The target is a LytTR family transcriptional regulator DNA-binding domain-containing protein from Paenibacillus, possibly a single domain of it: MLEVIRELDKHTVETVQLAADAVWFMEYDRRKDRIVIHAQDSIYYMKGSIKHLEIHLRDEGYRFLEVDRGTLINADNIVWINLVRKEAFFEPYPTRKSKRCGIAHHRFLNTVDELHRMNPSLSITSPA

The starting design is a 90-residue minibinder: MEEKVIIPGDPNKAENPMHFTLHFVDEIPDDEMEEEARIFVDTFIELRKRRPAASLEFNLNGIKKSNPKKLALARRLVKKFKKKIAKALQ

Structure prediction before any mutation:
Amino acid sequence: MLEVIRELDKHTVETVQLAADAVWFMEYDRRKDRIVIHAQDSIYYMKGSIKHLEIHLRDEGYRFLEVDRGTLINADNIVWINLVRKEAFFEPYPTRKSKRCGIAHHRFLNTVDELHRMNPSLSITSPA
Amino acid sequence: MEEKVIIPGDPNKAENPMHFTLHFVDEIPDDEMEEEARIFVDTFIELRKRRPAASLEFNLNGIKKSNPKKLALARRLVKKFKKKIAKALQ
């Protein structure tokens, strides 16, 4: 479980417990000095080091991987990877508004190889 | 009617196969199809050199029968990129 904050409105926050397996991906926001956590229909926040969080989650048996600077993805929740756009998706029929997690271009092939080892059921696909 | 073309992985390398699928679809404009396919195929070739069990499927089911121009273009691109892959993997 992760202790995180959600924003109910501009001035109201709530501390909640979030199951780690509900996380799709997370990003460090340098501007606000916080970790932004993306789940299916929600966004949460927490303070701390994304590198320490990655180590902690892996020690607990979760399969999180850094895919870009300051970006962790939960390999167990990836449904498919768009090879051309270099983006991971967490649902099978995404729309333009569907959440996606970008993967760093310069190490893309190494990252895909590692994600496939963590989650052999992910699809590697693209439209043309 | 299902239309797909499969480039299988190296049969002598069975470990940890990775399956790639390129979907030709009505939603991608004709003038963008070749570049999108080229990027996909070039990436597949790079990974196939490291993962010889990787396979590629060209899938044309996303193009409606009412769009024969796009279907003909997709078929031509499949032929072109099959040759490119075969040369790259010699």

The site centres on the target's terminal strand, I124 to A128, which pairs with the binder's second strand. The binder's first helix lies against target loop residues L83, V84 and R85 and reaches L109 on a target helix. Below, residues numbered 83 or higher are the target's, and lower ones are the binder's.

All structures and binding effects here, however plausible, are computed rather than measured. Each trial is compared with the reference, the best design so far.

## Trial 1

Q: What does F to I at position 40 do?

A: Predicted binding is essentially unchanged. From the helix, F40 touches the target's L83, V84, T125 and S126. Isoleucine keeps all but T125, so a smaller hydrophobic group seems sufficient. The starting design remains the reference.

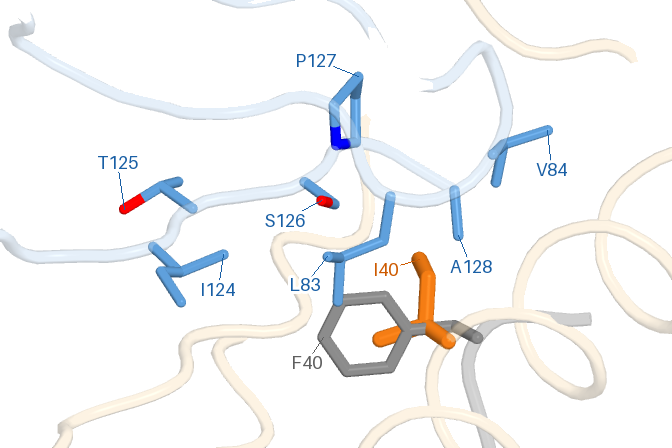
F to I at position 40 near L83, V84 and S126, with the old side chain gray, the new one orange and target residues blue. Throughout, dashed lines are the polar contacts of just the one model drawn; the text goes by what most predictions agree on, which may be fewer bonds.

## Trial 2

Q: What about M to W at position 18, F to W at 24 and I to P at 28?

A: Computed binding goes down sharply. W18 adds contacts with V112 and L122, but W24 loses A128, P28 only grazes it, and V25 loses its backbone hydrogen bond there. Loosening this end of the strand may outweigh the gains, though no replacement is isolated.

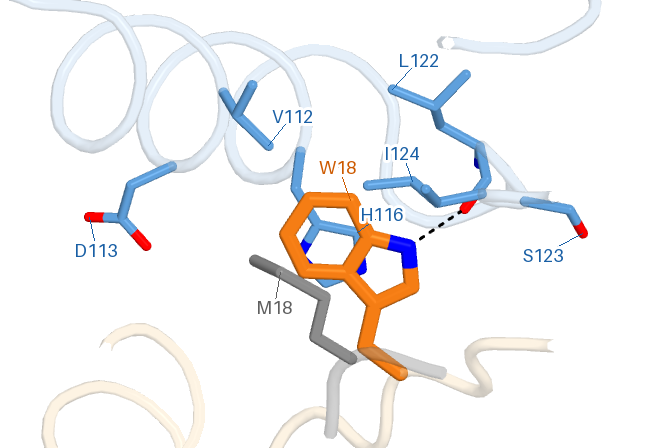
M to W at position 18, beside target V112, H116, L122 and I124.

## Trial 3

Q: How do I to V at position 28, M to R at 33 and R to N at 50 fare?

A: Predicted binding is improved, and all three enter the reference. V28 preserves the loop's contacts with P127 and A128. Where M33 hardly reaches A128, R33 rests against it and hydrogen bonds to its backbone. N50 gives up bonds to L109 and N110. The new bond is a plausible source of the gain, but the replacements come together.

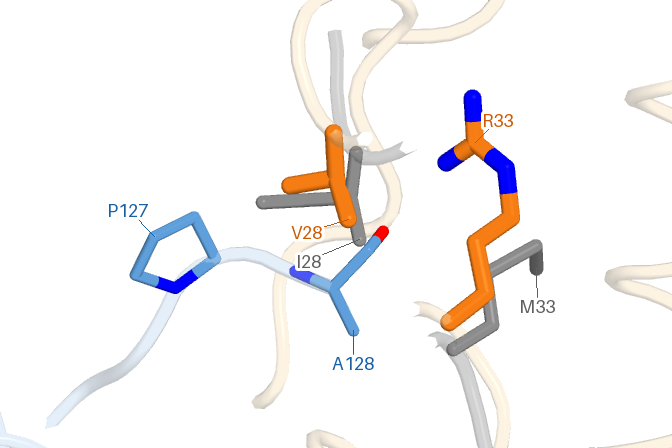
I to V at position 28 and M to R at 33, with target P127 and A128.

## Trial 4

Q: What if one replacement is reversed, N to R at position 50?

A: Computed binding stays about level. Arginine regains contact with L109 and a hydrogen bond to N110, which apparently add little. That points to position 28 or 33 for the preceding gain. The reference keeps N50.

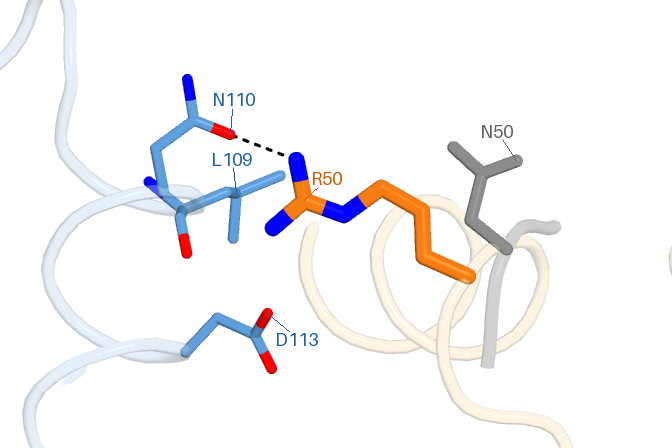
N to R at position 50, near target L109, N110 and D113.

## Trial 5

Q: What follows from H to I at position 23, V to L at 28 and A to W at 37?

A: The calculation strongly disfavors the set. I23 maintains the strand pairing and W37 bonds to the backbone of A128, but L28 loses P127, while L22 and F24 lose A128. The bulky tryptophan may displace its neighbours.

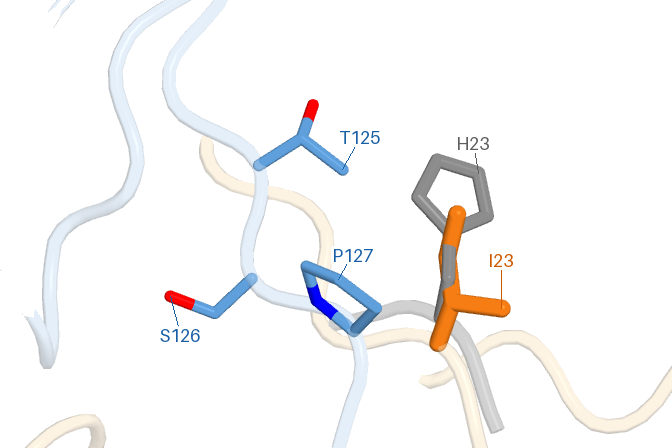
H to I at position 23, alongside target T125, S126 and P127.

## Trial 6

Q: How does R to L at position 33 compare?

A: Predicted binding is reduced. Leucine still touches A128, but its side chain cannot donate a hydrogen bond. This single replacement supports the idea that arginine's bond to the target backbone matters.

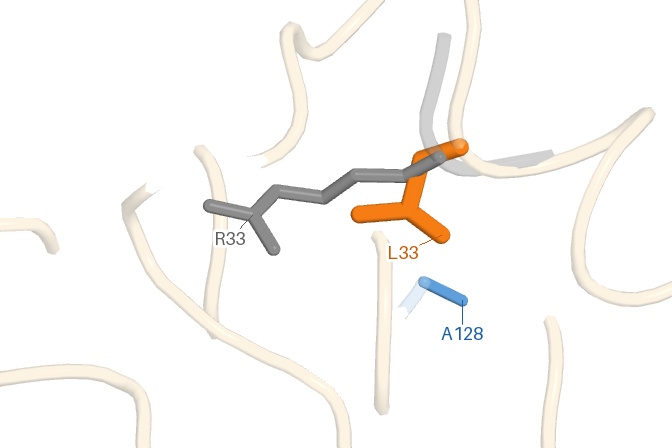
R to L at position 33, next to target A128.

## Trial 7

Q: What happens with F to K at position 20, F to Y at 24 and T to E at 43?

A: Computed binding drops steeply. The complex cannot be modelled reliably, so the new contacts are unknown. In the reference, F20 meets L83 and I124, F24 meets A128, and T43 meets L83. Placing charges against that hydrophobic surface may be costly.

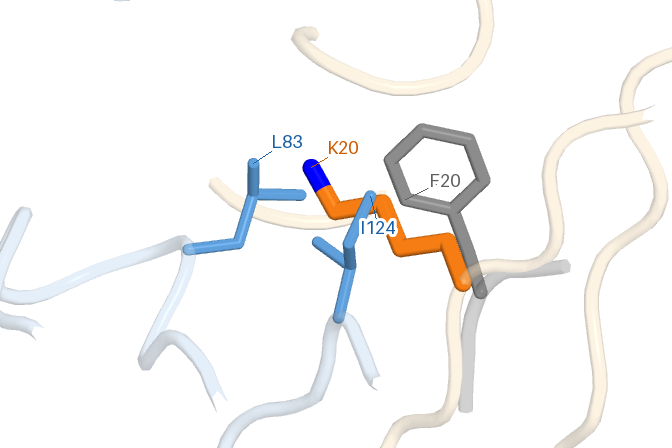
F to K at position 20, laid onto the reference's pose beside target L83 and I124.

## Trial 8

Q: And L to S at position 22, F to M at 24 and E to R at 36?

A: Computed binding goes down. The small S22 largely withdraws from S126 and A128, while M24 still reaches A128. R36 gains a bond to the backbone of P127 but forfeits the salt bridge to R85. Lost packing, the charge reversal or both could be responsible.

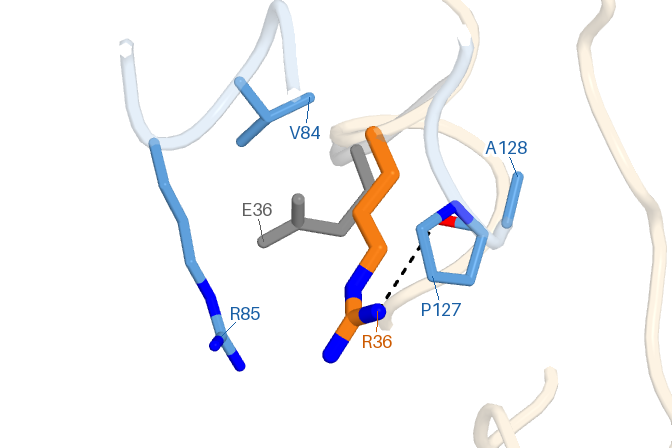
E to R at position 36, among target V84, R85, P127 and A128.

## Trial 9

Q: Where do M to Y at position 18, H to L at 19 and V to W at 25 lead?

A: Predicted binding is greatly reduced. Y18 bonds to D113 but lacks methionine's contacts with V112 and I124. Position 19 stays marginal. W25 leans on P127 and loses the backbone bond to A128. Both ends of the paired strand appear to suffer.

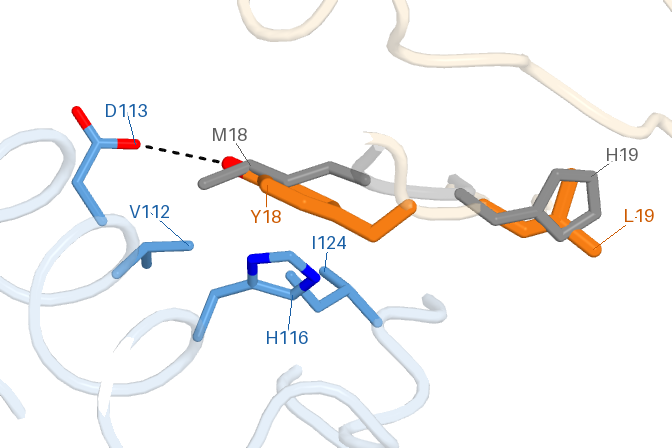
M to Y at position 18 and H to L at 19, with target V112, D113, H116 and I124.

## Trial 10

Q: What does V to Y at position 25 do alone?

A: It is disfavored by the calculation. Like tryptophan, tyrosine settles against P127, and the backbone bond to A128 disappears. V28 also loses P127. A large ring probably pulls this loop out of its pairing geometry, which is how a side chain can cost a backbone bond.

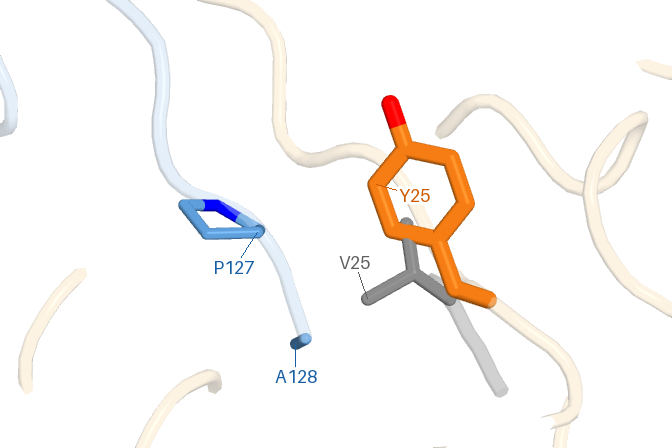
V to Y at position 25, by target P127 and A128.

## Trial 11

Q: How about F to W at position 20?

A: Predicted binding is reduced. Tryptophan retains L83 and I124 and adds L109, yet farther along the strand L22 loses S126 and H23 loses its packing against T125. Accommodating the larger ring may disturb the strand's fit.

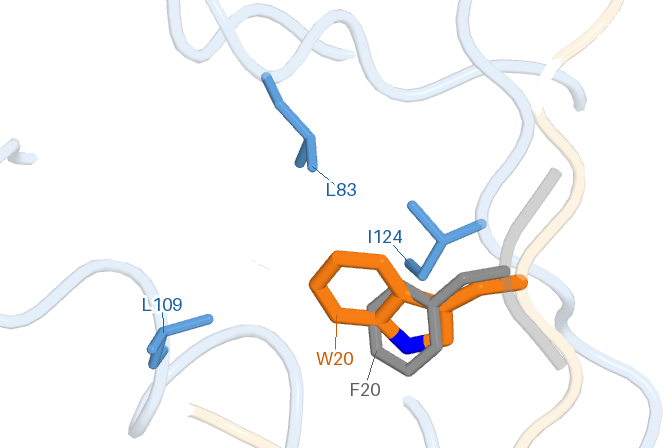
F to W at position 20, with target L83, L109 and I124.

## Trial 12

Q: What comes of F to Y at position 20, E to V at 36 and F to S at 40?

A: Computed binding falls a long way. Y20 keeps the same partners, but V36 cannot form the salt bridge with R85, and S40 trades packing on L83, V84 and T125 for a hydrogen bond to S126. The two helix replacements are the likelier causes, though neither is tested alone.

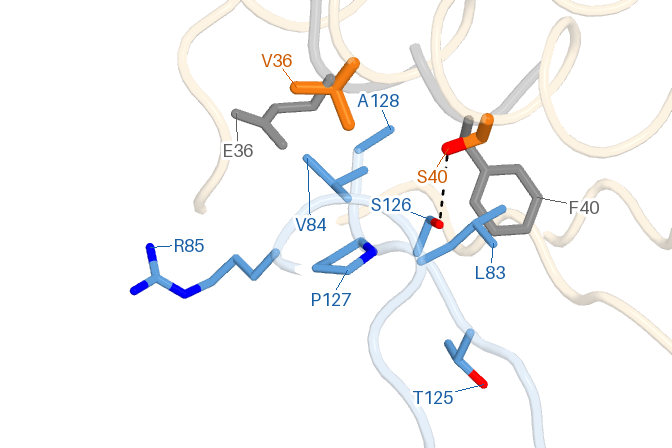
F to S at position 40 and E to V at 36, facing target L83, V84, R85 and S126.

## Trial 13

Q: What is the effect of A to V at position 37?

A: The calculation disfavors it. Both side chains only brush A128, and the one contact lost is between binder N16 and target P120. The contacts offer no clear explanation.

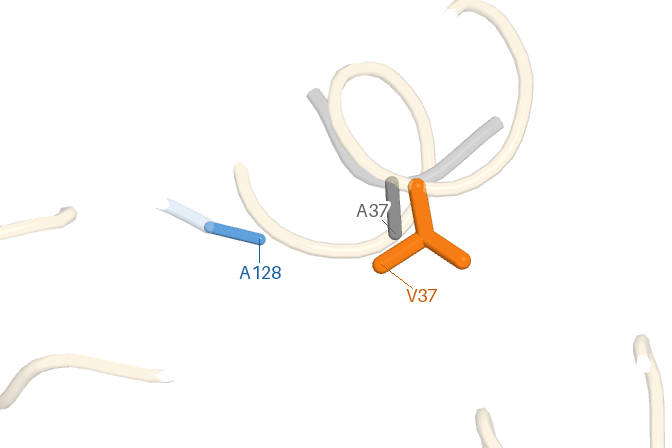
A to V at position 37, near target A128.

## Trial 14

Q: How does F to I at position 20 fare?

A: Computed binding goes up, and I20 joins the reference. Isoleucine keeps I124 but lets go of L83, while neighbouring T21 gains a hydrogen bond from its backbone to T125. Beta-branched side chains suit strands, so better strand geometry may repay the lost contact. That would also fit the result with bulky tryptophan.

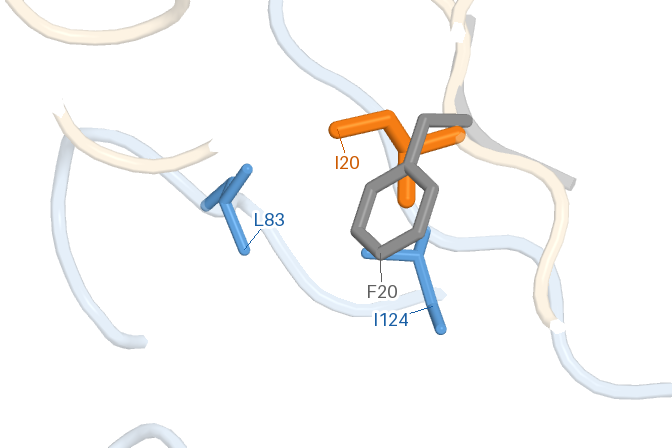
F to I at position 20, beside target L83 and I124.

## Trial 15

Q: What about L to I at position 22 with R to K at 33?

A: The pair is favored by the calculation and carried into the reference. I22 keeps A128, loses S126 and adds another strand-friendly side chain. K33 retains the hydrogen bond to A128 and also packs against it. Either replacement could supply the gain.

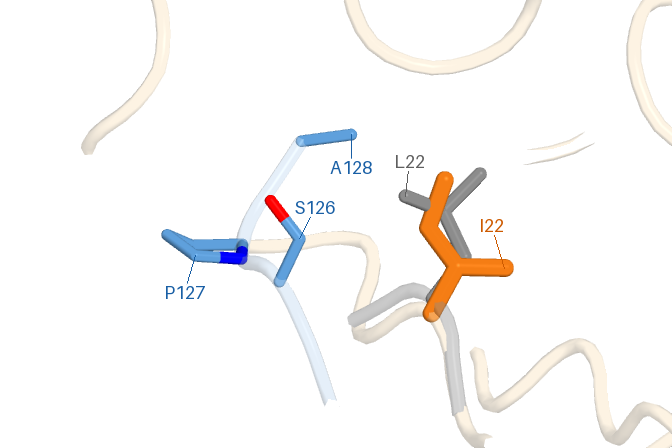
L to I at position 22, along target S126, P127 and A128.

## Trial 16

Q: What happens with V to W at position 25 and T to E at 43?

A: Predicted binding is much reduced, so the reference stands. E43 keeps L83 and gains a salt bridge to K86, but W25 again exchanges the backbone bond to A128 for contact with P127. V28 and K33 lose packing too. The earlier aromatic replacements cast suspicion on W25, without clearing E43.

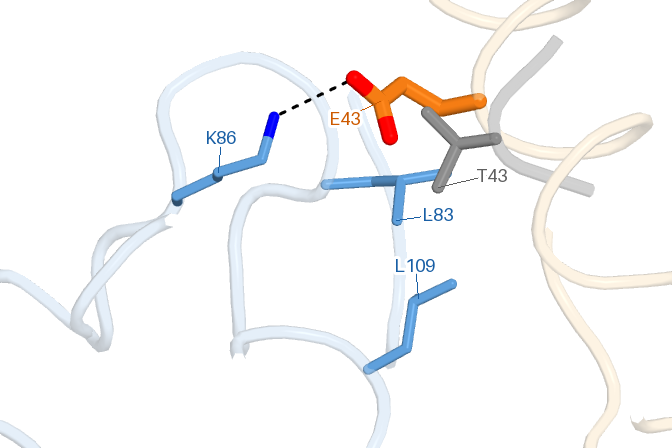
T to E at position 43, near target L83, K86 and L109.

## What the target wants

The best design comes from trial 15 and carries I20, I22, V28, K33 and N50, with predicted binding far better than the start: MEEKVIIPGDPNKAENPMHITIHFVDEVPDDEKEEEARIFVDTFIELRKNRPAASLEFNLNGIKKSNPKKLALARRLVKKFKKKIAKALQ

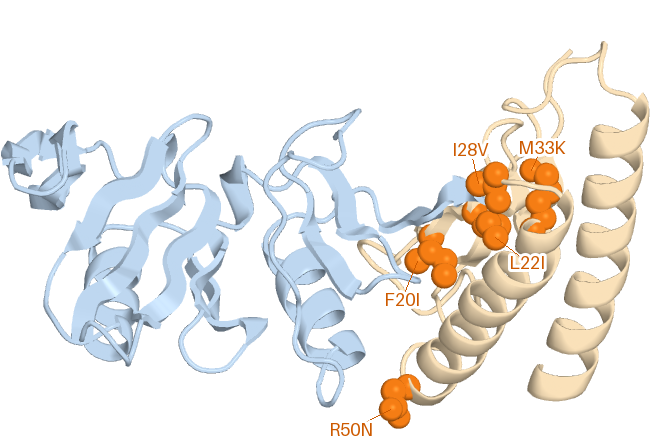
The final complex, with the target pale blue, the binder pale orange and side chains that differ from the start as orange spheres.

The predictions favor a binder that pairs with the target's terminal strand through the backbones of T21, H23 and V25. Compact, branched hydrophobic side chains suit this region, most clearly isoleucine at 20, with I22 and V28 supported only in combinations. M18 and F24 supply hydrophobic contact at either end.

On the helix, they favor a long, positively charged hydrogen bond donor at 33 to reach A128, and a small alanine at 37. Combined replacements suggest keeping an acid at 36 opposite R85 and a hydrophobic group at 40 against L83 and V84, where F and I serve about equally. Position 50 accepts N or R.

They disfavor large rings at 25, tryptophan at 20, leucine at 33 and added bulk at 37, and less certainly charges at 20 or 43. In these models, an extra side-chain contact does not compensate for losing the backbone pairing at A128.